Mutating a nanobody against Ribonuclease 3

The target was the RNase III domain of Ribonuclease 3 from Mycoplasma genitalium.

Target sequence: LATFLKNLDIFPNNWEFFEKAFIHASYINEHEDVSESYDRLEFLGDALIDFVVAKKLFELYPKYNEGLLTRTKIEIVKGENLNRIGMELKLGDFVKLSNGAELTENTVGDVLEALVGAIYEDMG

Starting nanobody, numbered sequentially along the chain: EVQLVESGGGLVQPGGSLTLSCAASGFTVSDYYIAWYRQAPGKKRELVAGIYHSGNRYYADSVKGRFTISRDNAKNSVYLQMNSLRAEDTAVYYCAADNQIGQSNDEDFDYWGQGTLVTVSS

Co-folded model of the target and the binder:
């Protein structure tokens, strides 16, 4: 994980956020010392991605009307695209799952969002 | 010197089963992310299943519950068990290997096999 984050130019101040971003809910069922999955960080990361993309589109395309901005934003932040990016980054390698549990496309996208949430909580 | 050789493709009836094999030489499969892709005529190549260094497994939603990926380190091979096959599973299946982590590039796998054809037809 540390090498992965370094390759993305991420230098954690609080490692707990980054470790939590990779904990699938299934992992908690088999590990009593872990009480939280990535779900809350994912919730935060979803909102952050939506905001950052909207802000960037607003700045880059001053002649787009609201409808075109909205459609363009949806294409960028849609789950299929987030899943693709998460797969390209190989995020699934670091996910902690219960024995026998399997990754899905949505899990990889959810972890990407959780990672964004962790970055914000650690660094602002 | 590096090779990925797929085998096990063929003609099968709907509801049938096949096991695809990906034999690797020139590298150790457990050091790599190994993925199965498929490409039907006129369609984009799509990711089907993957197995990570950690042993974590990934499945596309279209095959979840029907396909199982596994790794045999002693034989330096990866397998795709395909059950409950459907006509839409007809494609050329490719094995690919990549050891680059944290890079955003979905088509730059280090190594690709030549592909094996699976035809699901009554």
């Amino acid at each position: 994980l540390a090498t992965f984050l370094k390759n993305l130019d991420i230098f954690p101040n609080n490692w707990e956020f980054f470790e939590k971003a990779f904990i699938h809910a299934s992992y908690i069922n088999e590990h009593e010392d872990v009480s939280e999955s990535y779900d809350r960080l994912e919730f935060l990361g979803d909102a952050l991605i939506d905001f950052v993309v909207a802000k960037k589109l607003f700045e880059l395309y001053p002649k787009y009307n609201e409808g075109l901005l909205t459609r363009t934003k949806i294409e960028i932040v849609k789950g299929e695209n987030l899943n693709r990016i998460g797969m390209e980054l190989k995020l699934g390698d670091f996910v902690k799952l219960s024995n026998g549990a399997e990754l899905t496309e949505n899990t990889v996208g959810d972890v990407l969002e959780a990672l964004v949430g962790a970055i914000y909580e650690d660094m602002g | 010197e590096v090779q990925l050789v797929e085998s096990g493709g063929g003609l099968v009836q709907p509801g049938g089963s096949l096991t695809l094999s990906c034999a690797a030489s020139g590298f150790t499969v457990s050091d790599y992310y190994i993925a199965w892709y498929r490409q039907a005529p006129g369609k984009k190549r799509e990711l089907v299943a993957g197995i990570y260094h950690s042993g974590n497994r990934y499945y596309a939603d279209s095959v979840k519950g029907r396909f199982t990926i596994s790794r045999d380190n002693a034989k330096n091979s990866v397998y795709l068990q395909m059950n409950s096959l459907r006509a839409e599973d007809t494609a050329v299946y490719y094995c690919a290997a990549d050891n680059q982590i944290g890079q955003s590039n979905d088509e730059d796998f280090d190594y690709w096999g030549q592909g094996t054809l699976v035809t699901v037809s009554s």

Every structure and outcome described here came from computational prediction, and none was measured.

The first candidate carried N56T/D98I, in the binder's CDR2 and CDR3, and its predicted affinity decreased relative to the starting sequence. It replaced an amide with a branched alcohol and an acid with a hydrophobic side chain. Neither sequence could be placed reliably on the target, so no contact explained the drop.

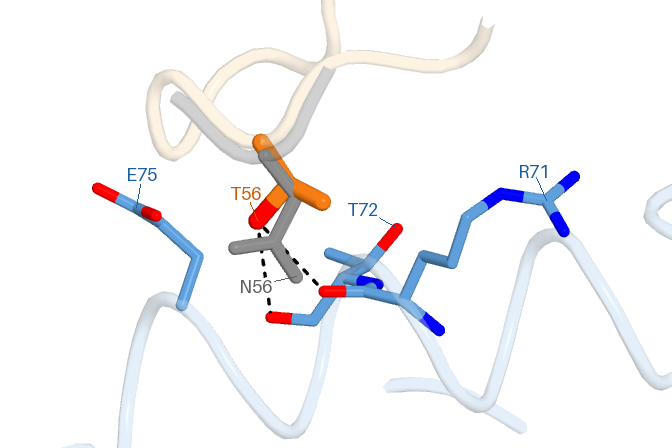
N56T near target R71, T72 and E75, with the old binder laid onto the new pose, the old side chain gray, the new one orange and target residues blue. Here and below, any dashes link polar atoms that lie close in one sampled model; only those that persist from model to model count as bonds in the text.

As a variant of the parent sequence, still the starting one, Y33F/N56G was a weaker predicted binder. It removed a hydroxyl from CDR1 and a whole side chain from CDR2. Both mutations took away groups able to form hydrogen bonds, but the binding mode remained too uncertain to tell whether that mattered.

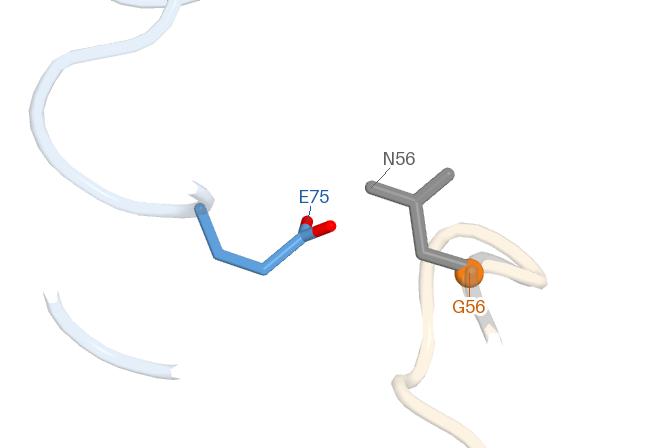
N56G near target E75, with the old binder laid onto the new pose.

The prediction for S54N/N56T was that binding went down. Both CDR2 positions stayed polar while changing shape, and again there was no dependable model of the complex to interpret.

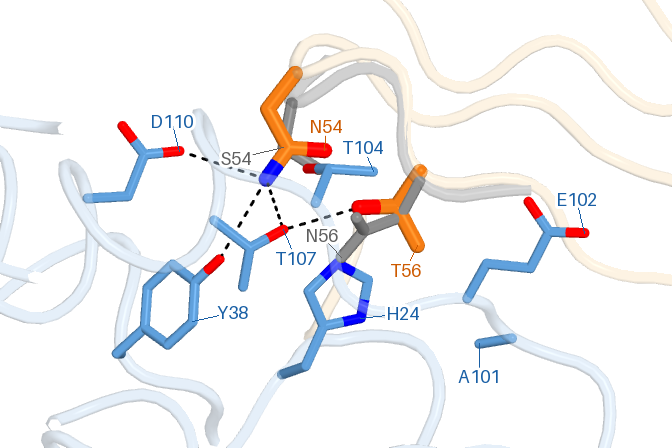
S54N and N56T with target H24, Y38, A101, E102, T104, T107 and D110, the old binder overlaid on the new pose.

For computed binding to the target, Y52K/S104N was harmful. An aromatic ring in CDR2 became a flexible, positively charged chain, and a CDR3 serine became an amide. The binder's placement was still unresolved, leaving the cause open and the parent sequence unchanged.

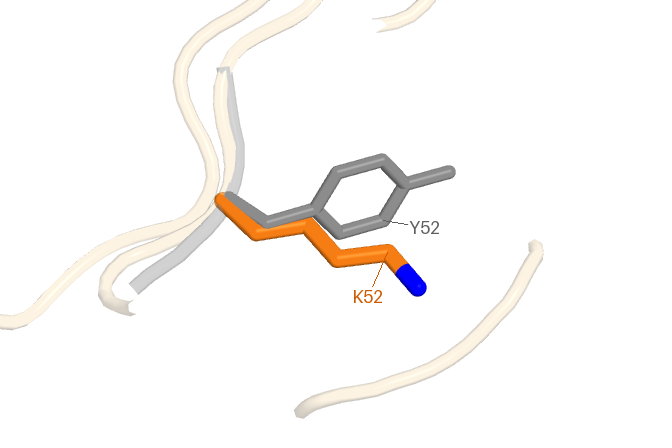
Y52K, with the old binder laid onto the new pose and no target residue close enough to draw.

The binder bearing Y59Q/S104M was predicted to stick to the target better than the parent sequence, and a well-defined complex appeared. In CDR2, Q59 hydrogen-bonded to target E102, while its backbone paired with that of target L103. In CDR3, M104 lay against target I85, E88 and L89. A polar link to the target loop and added hydrophobic contact could each have helped. Both mutations were carried forward into the new parent sequence.

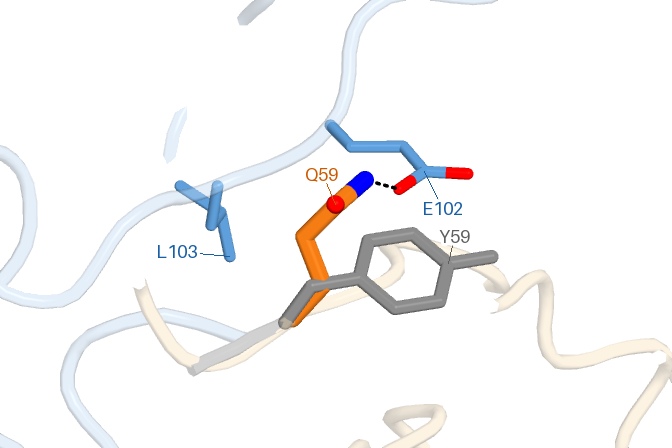
Y59Q with target E102 and L103.

The thing to know about D98Y/I101L, both in CDR3, was that it greatly weakened the modelled interaction. In the parent sequence, binder D98 formed a salt bridge with target K90, and the backbone of binder I101 hydrogen-bonded to target N7. The candidate had no reliable placement. Tyrosine lacks the charge that paired with the lysine, a plausible cause, although the leucine may have contributed.

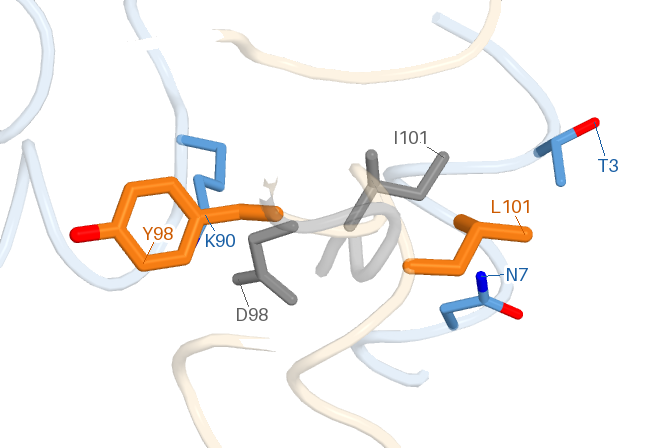
D98Y and I101L with target T3, N7 and K90.

With Y52F/S54Y in CDR2, predicted affinity decreased relative to the parent sequence. Binder F52 kept the tyrosine's contacts with target K90, G92, D93 and L103 and added M87. Binder Y54 still touched target D93 and bonded to it through the backbone, but both hydrogen bonds from the serine side chain were gone. Elsewhere, binder H53 gained a backbone bond to target D93, binder I101 reached target F94, and binder M104 left target E88. The added contacts apparently did not repay the losses, among which the serine's bonds may have mattered most.

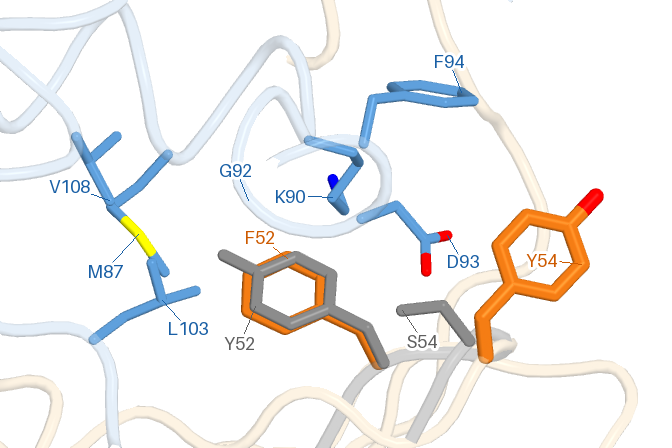
Y52F and S54Y with target M87, K90, G92, D93, F94, L103 and V108.

As a variant of the parent sequence, Q59Y/G102S was expected to be a far weaker binder. Binder Q59 had bonded to target E102 and L103, while G102 in CDR3 only grazed target F4, N7, L8 and L89. With tyrosine back at position 59, the complex again became uncertain. That suggested a role for the glutamine, though the accompanying serine prevented a clean test.

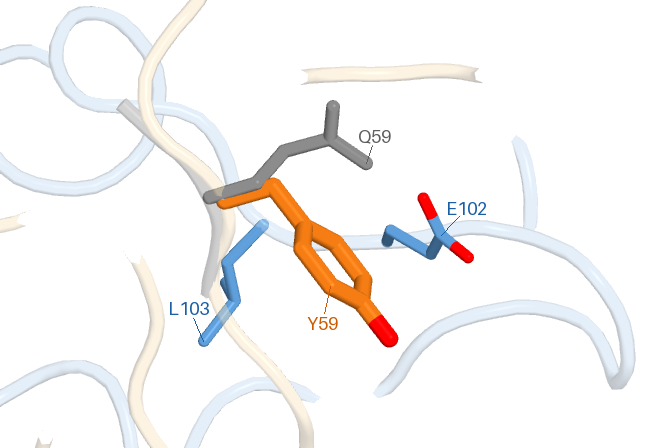
Q59Y with target E102 and L103.

The call for Y58L/G102I was that predicted binding went up. In CDR2, L58 retained the tyrosine's packing against target M87, L103 and T104 but gave up its contact and hydrogen bond with E105. In CDR3, I102 settled against target L8 and L89, hydrophobic helix residues that glycine had scarcely reached. Nearby, binder Q100 and Q103 gained backbone hydrogen bonds to target K90 and E88, respectively. Binder I101 traded its bond to target N7 for packing, and binder M104 drew away from target E88 and L89. Covering the two leucines may have driven the gain, but neither mutation was tested alone. This candidate became the parent sequence.

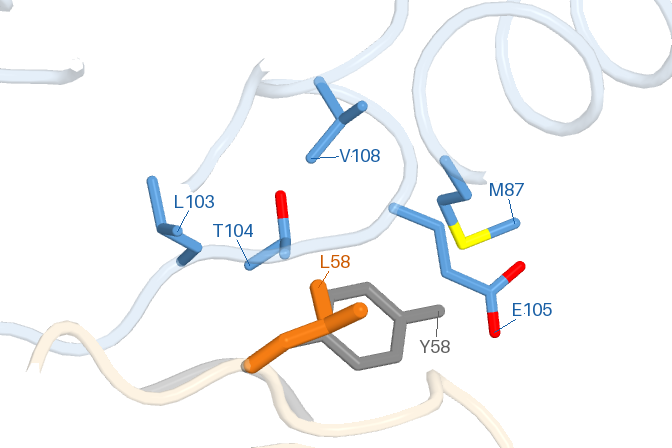
Y58L with target M87, L103, T104, E105 and V108.

For modelled binding, Y52Q/I101S was very harmful. Binder Y52 had rested on target K90, G92, D93 and L103, and binder I101 on target N7. With smaller polar residues at both positions, no trustworthy complex emerged. Glutamine cannot supply a ring's broad, flat face, so lost packing was a reasonable suspect.

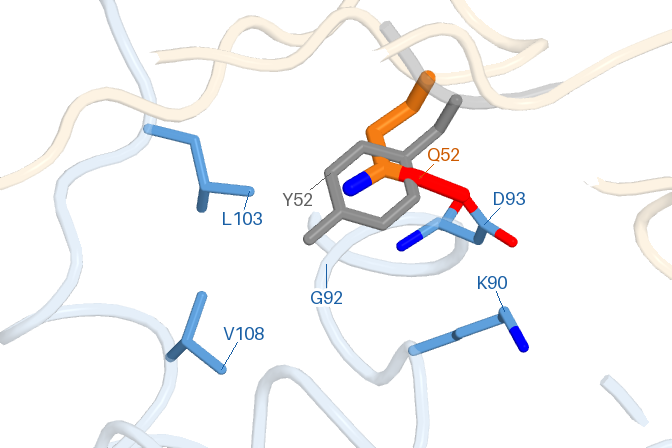
Y52Q with target K90, G92, D93, L103 and V108.

The binder bearing R57N/I101W was predicted to hold the target far less well than the parent sequence. R57 in CDR2 had lain against target E102, formed a salt bridge with it and hydrogen-bonded to the backbone of target G100. The shorter, neutral N57 kept only the backbone pairing with target L103. Binder W101 met target F4 and F94 in place of N7, which binder I102 picked up. The lost arginine contacts probably outweighed any new packing, though the bulky tryptophan may have had its own cost.

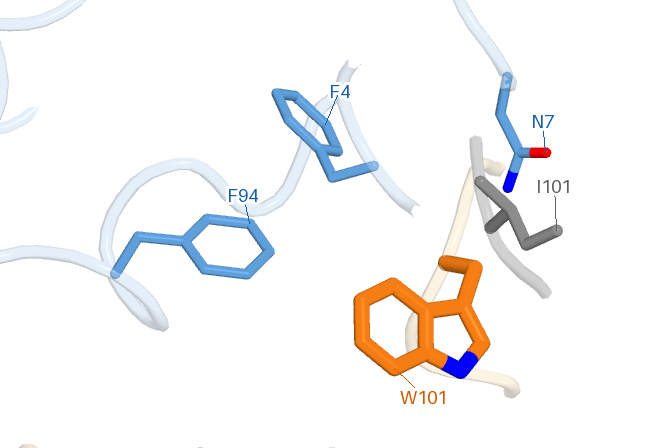
I101W with target F4, N7 and F94.

The main point about S54N/L58V was that it sharply weakened the predicted interaction. Binder S54 had fitted against target D93 with three hydrogen bonds, whereas N54 kept only the one to its backbone. Binder V58 touched the same target residues as the leucine, M87, L103 and T104. In the framework, L47 gained contact with target E105 and D61 no longer sat near that like charge, but neither change rescued the candidate. The likeliest reading was that asparagine fitted poorly where serine had been snug.

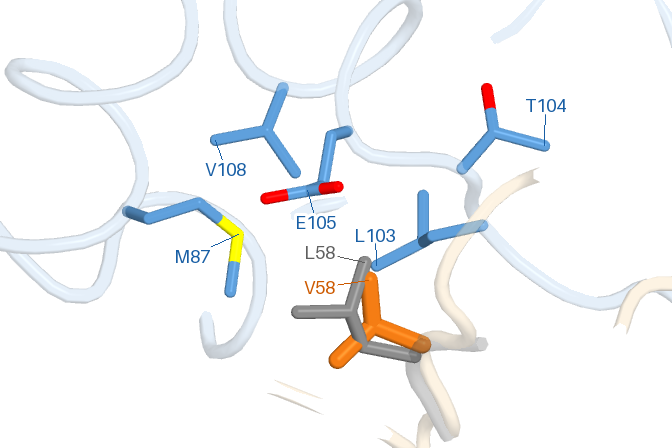
L58V with target M87, L103, T104, E105 and V108.

With Q103L/N105R in CDR3, computed affinity roughly matched that of the parent sequence, which was retained. Binder position 103 bonded to target E88 backbone to backbone, something leucine could do as well as glutamine. Binder position 105 only brushed that glutamate before and after. Placing an arginine near an acid was not enough to create a salt bridge.

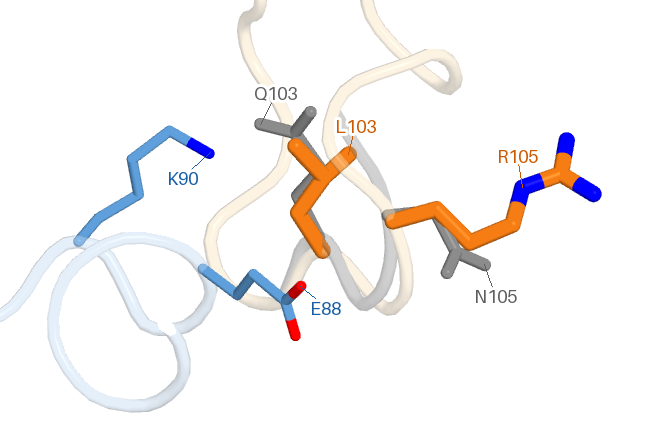
Q103L and N105R with target E88 and K90.

As a variant of the parent sequence, Y52D/Q103E was a much weaker predicted binder, with no dependable binding mode. One new acid replaced the ring that had lain on target K90, G92, D93 and L103, and the other took a position bonded to target E88. Lost packing and repulsion from the target's acids could both have contributed.

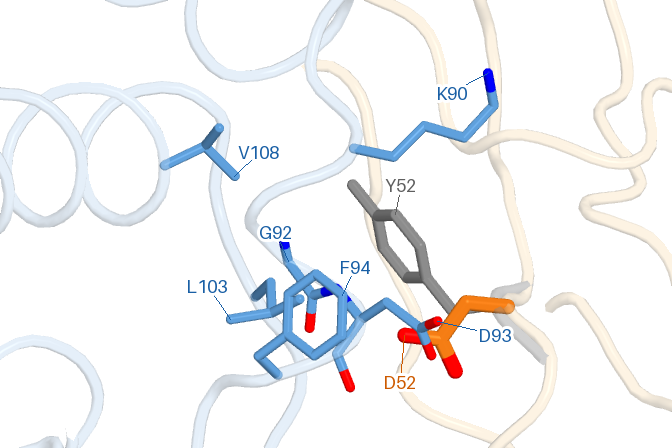
Y52D with target K90, G92, D93, F94, L103 and V108, the candidate laid onto the earlier design's pose.

The prediction for Y33K/R57K was that binding went steeply down. Y33 in CDR1 had leaned on target K90, whereas K33, sharing that residue's charge, only skimmed target M87. Binder K57 kept its contact with target E102 and backbone pairing with L103, but lost the salt bridge and the bond to target G100. Positive charge alone thus seemed unable to replace arginine's forked hydrogen-bonding group, although the drop could not be divided between the mutations.

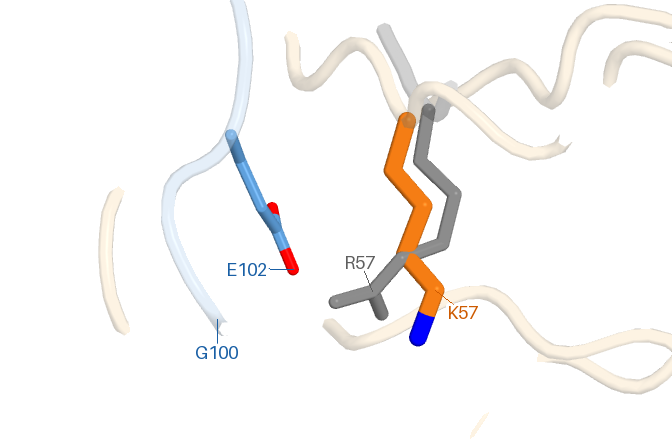
R57K with target G100 and E102.

For predicted binding, M104A/D106L in CDR3 was beneficial. Binder M104 by now made only glancing contact with target E88, as did the alanine. Binder D106 had no consistent partner, but L106 nestled against target R84, M87 and E88, and binder Q103 gained contact with target K90. Leucine probably suited the methionine and the hydrocarbon stems of its charged neighbors on the helix, though the alanine may also have helped. Both mutations were kept.

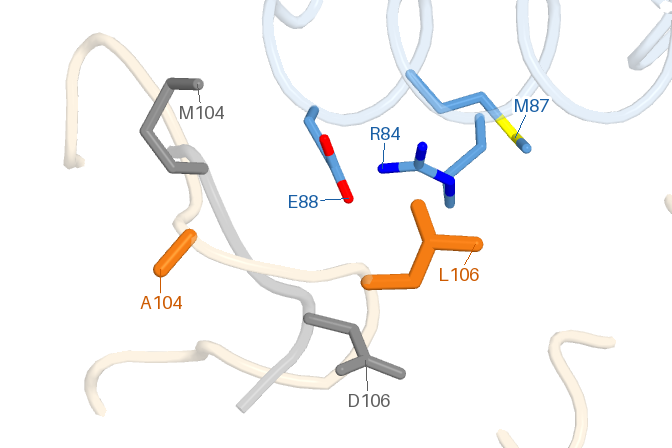
M104A and D106L with target R84, M87 and E88.

That candidate was the best overall. It differed from the start by Y58L/Y59Q/G102I/S104A/D106L and was predicted to bind far better, with a confidently modelled interface.

Final sequence: EVQLVESGGGLVQPGGSLTLSCAASGFTVSDYYIAWYRQAPGKKRELVAGIYHSGNRLQADSVKGRFTISRDNAKNSVYLQMNSLRAEDTAVYYCAADNQIIQANLEDFDYWGQGTLVTVSS

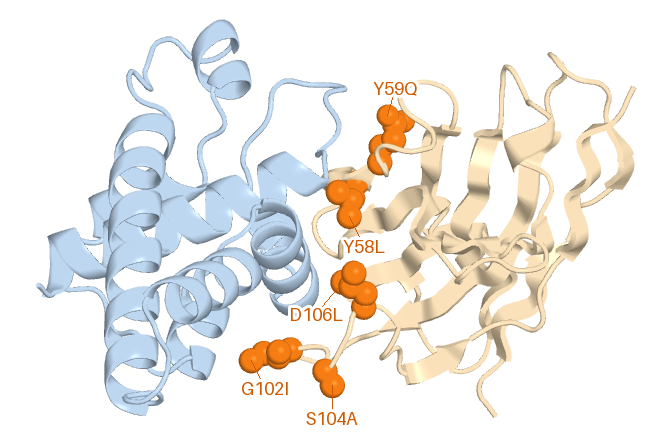
The whole final complex, with the target pale blue, the binder pale orange and side chains that differ from the start as orange spheres.

Because mutations came in pairs, preferences at single positions remained inferences. The predictions favored a CDR2 that paired its backbone with target L103, offered arginine at 57 and glutamine at 59 to target E102, and placed leucine at 58 against target M87, L103 and T104. They also favored an aromatic ring at binder 52 and a small serine at 54 beside target D93, with binder N56 bonding to the backbone of target G92 and V95. Target K90 was best served by the binder's Y33 and Y52 rings and an acid at 98. In CDR3, branched hydrophobic residues suited position 102, facing target L8 and L89, and position 106, facing target R84, M87 and E88, while alanine sufficed at binder 104.

The predictions disfavored candidates that put polar or charged residues in place of the binder's rings at 33 and 52, enlarged S54, removed the charge of D98, or replaced R57, even with lysine. Every candidate that replaced binder N56 or I101 also fared worse, so the predictions favored leaving those two in place.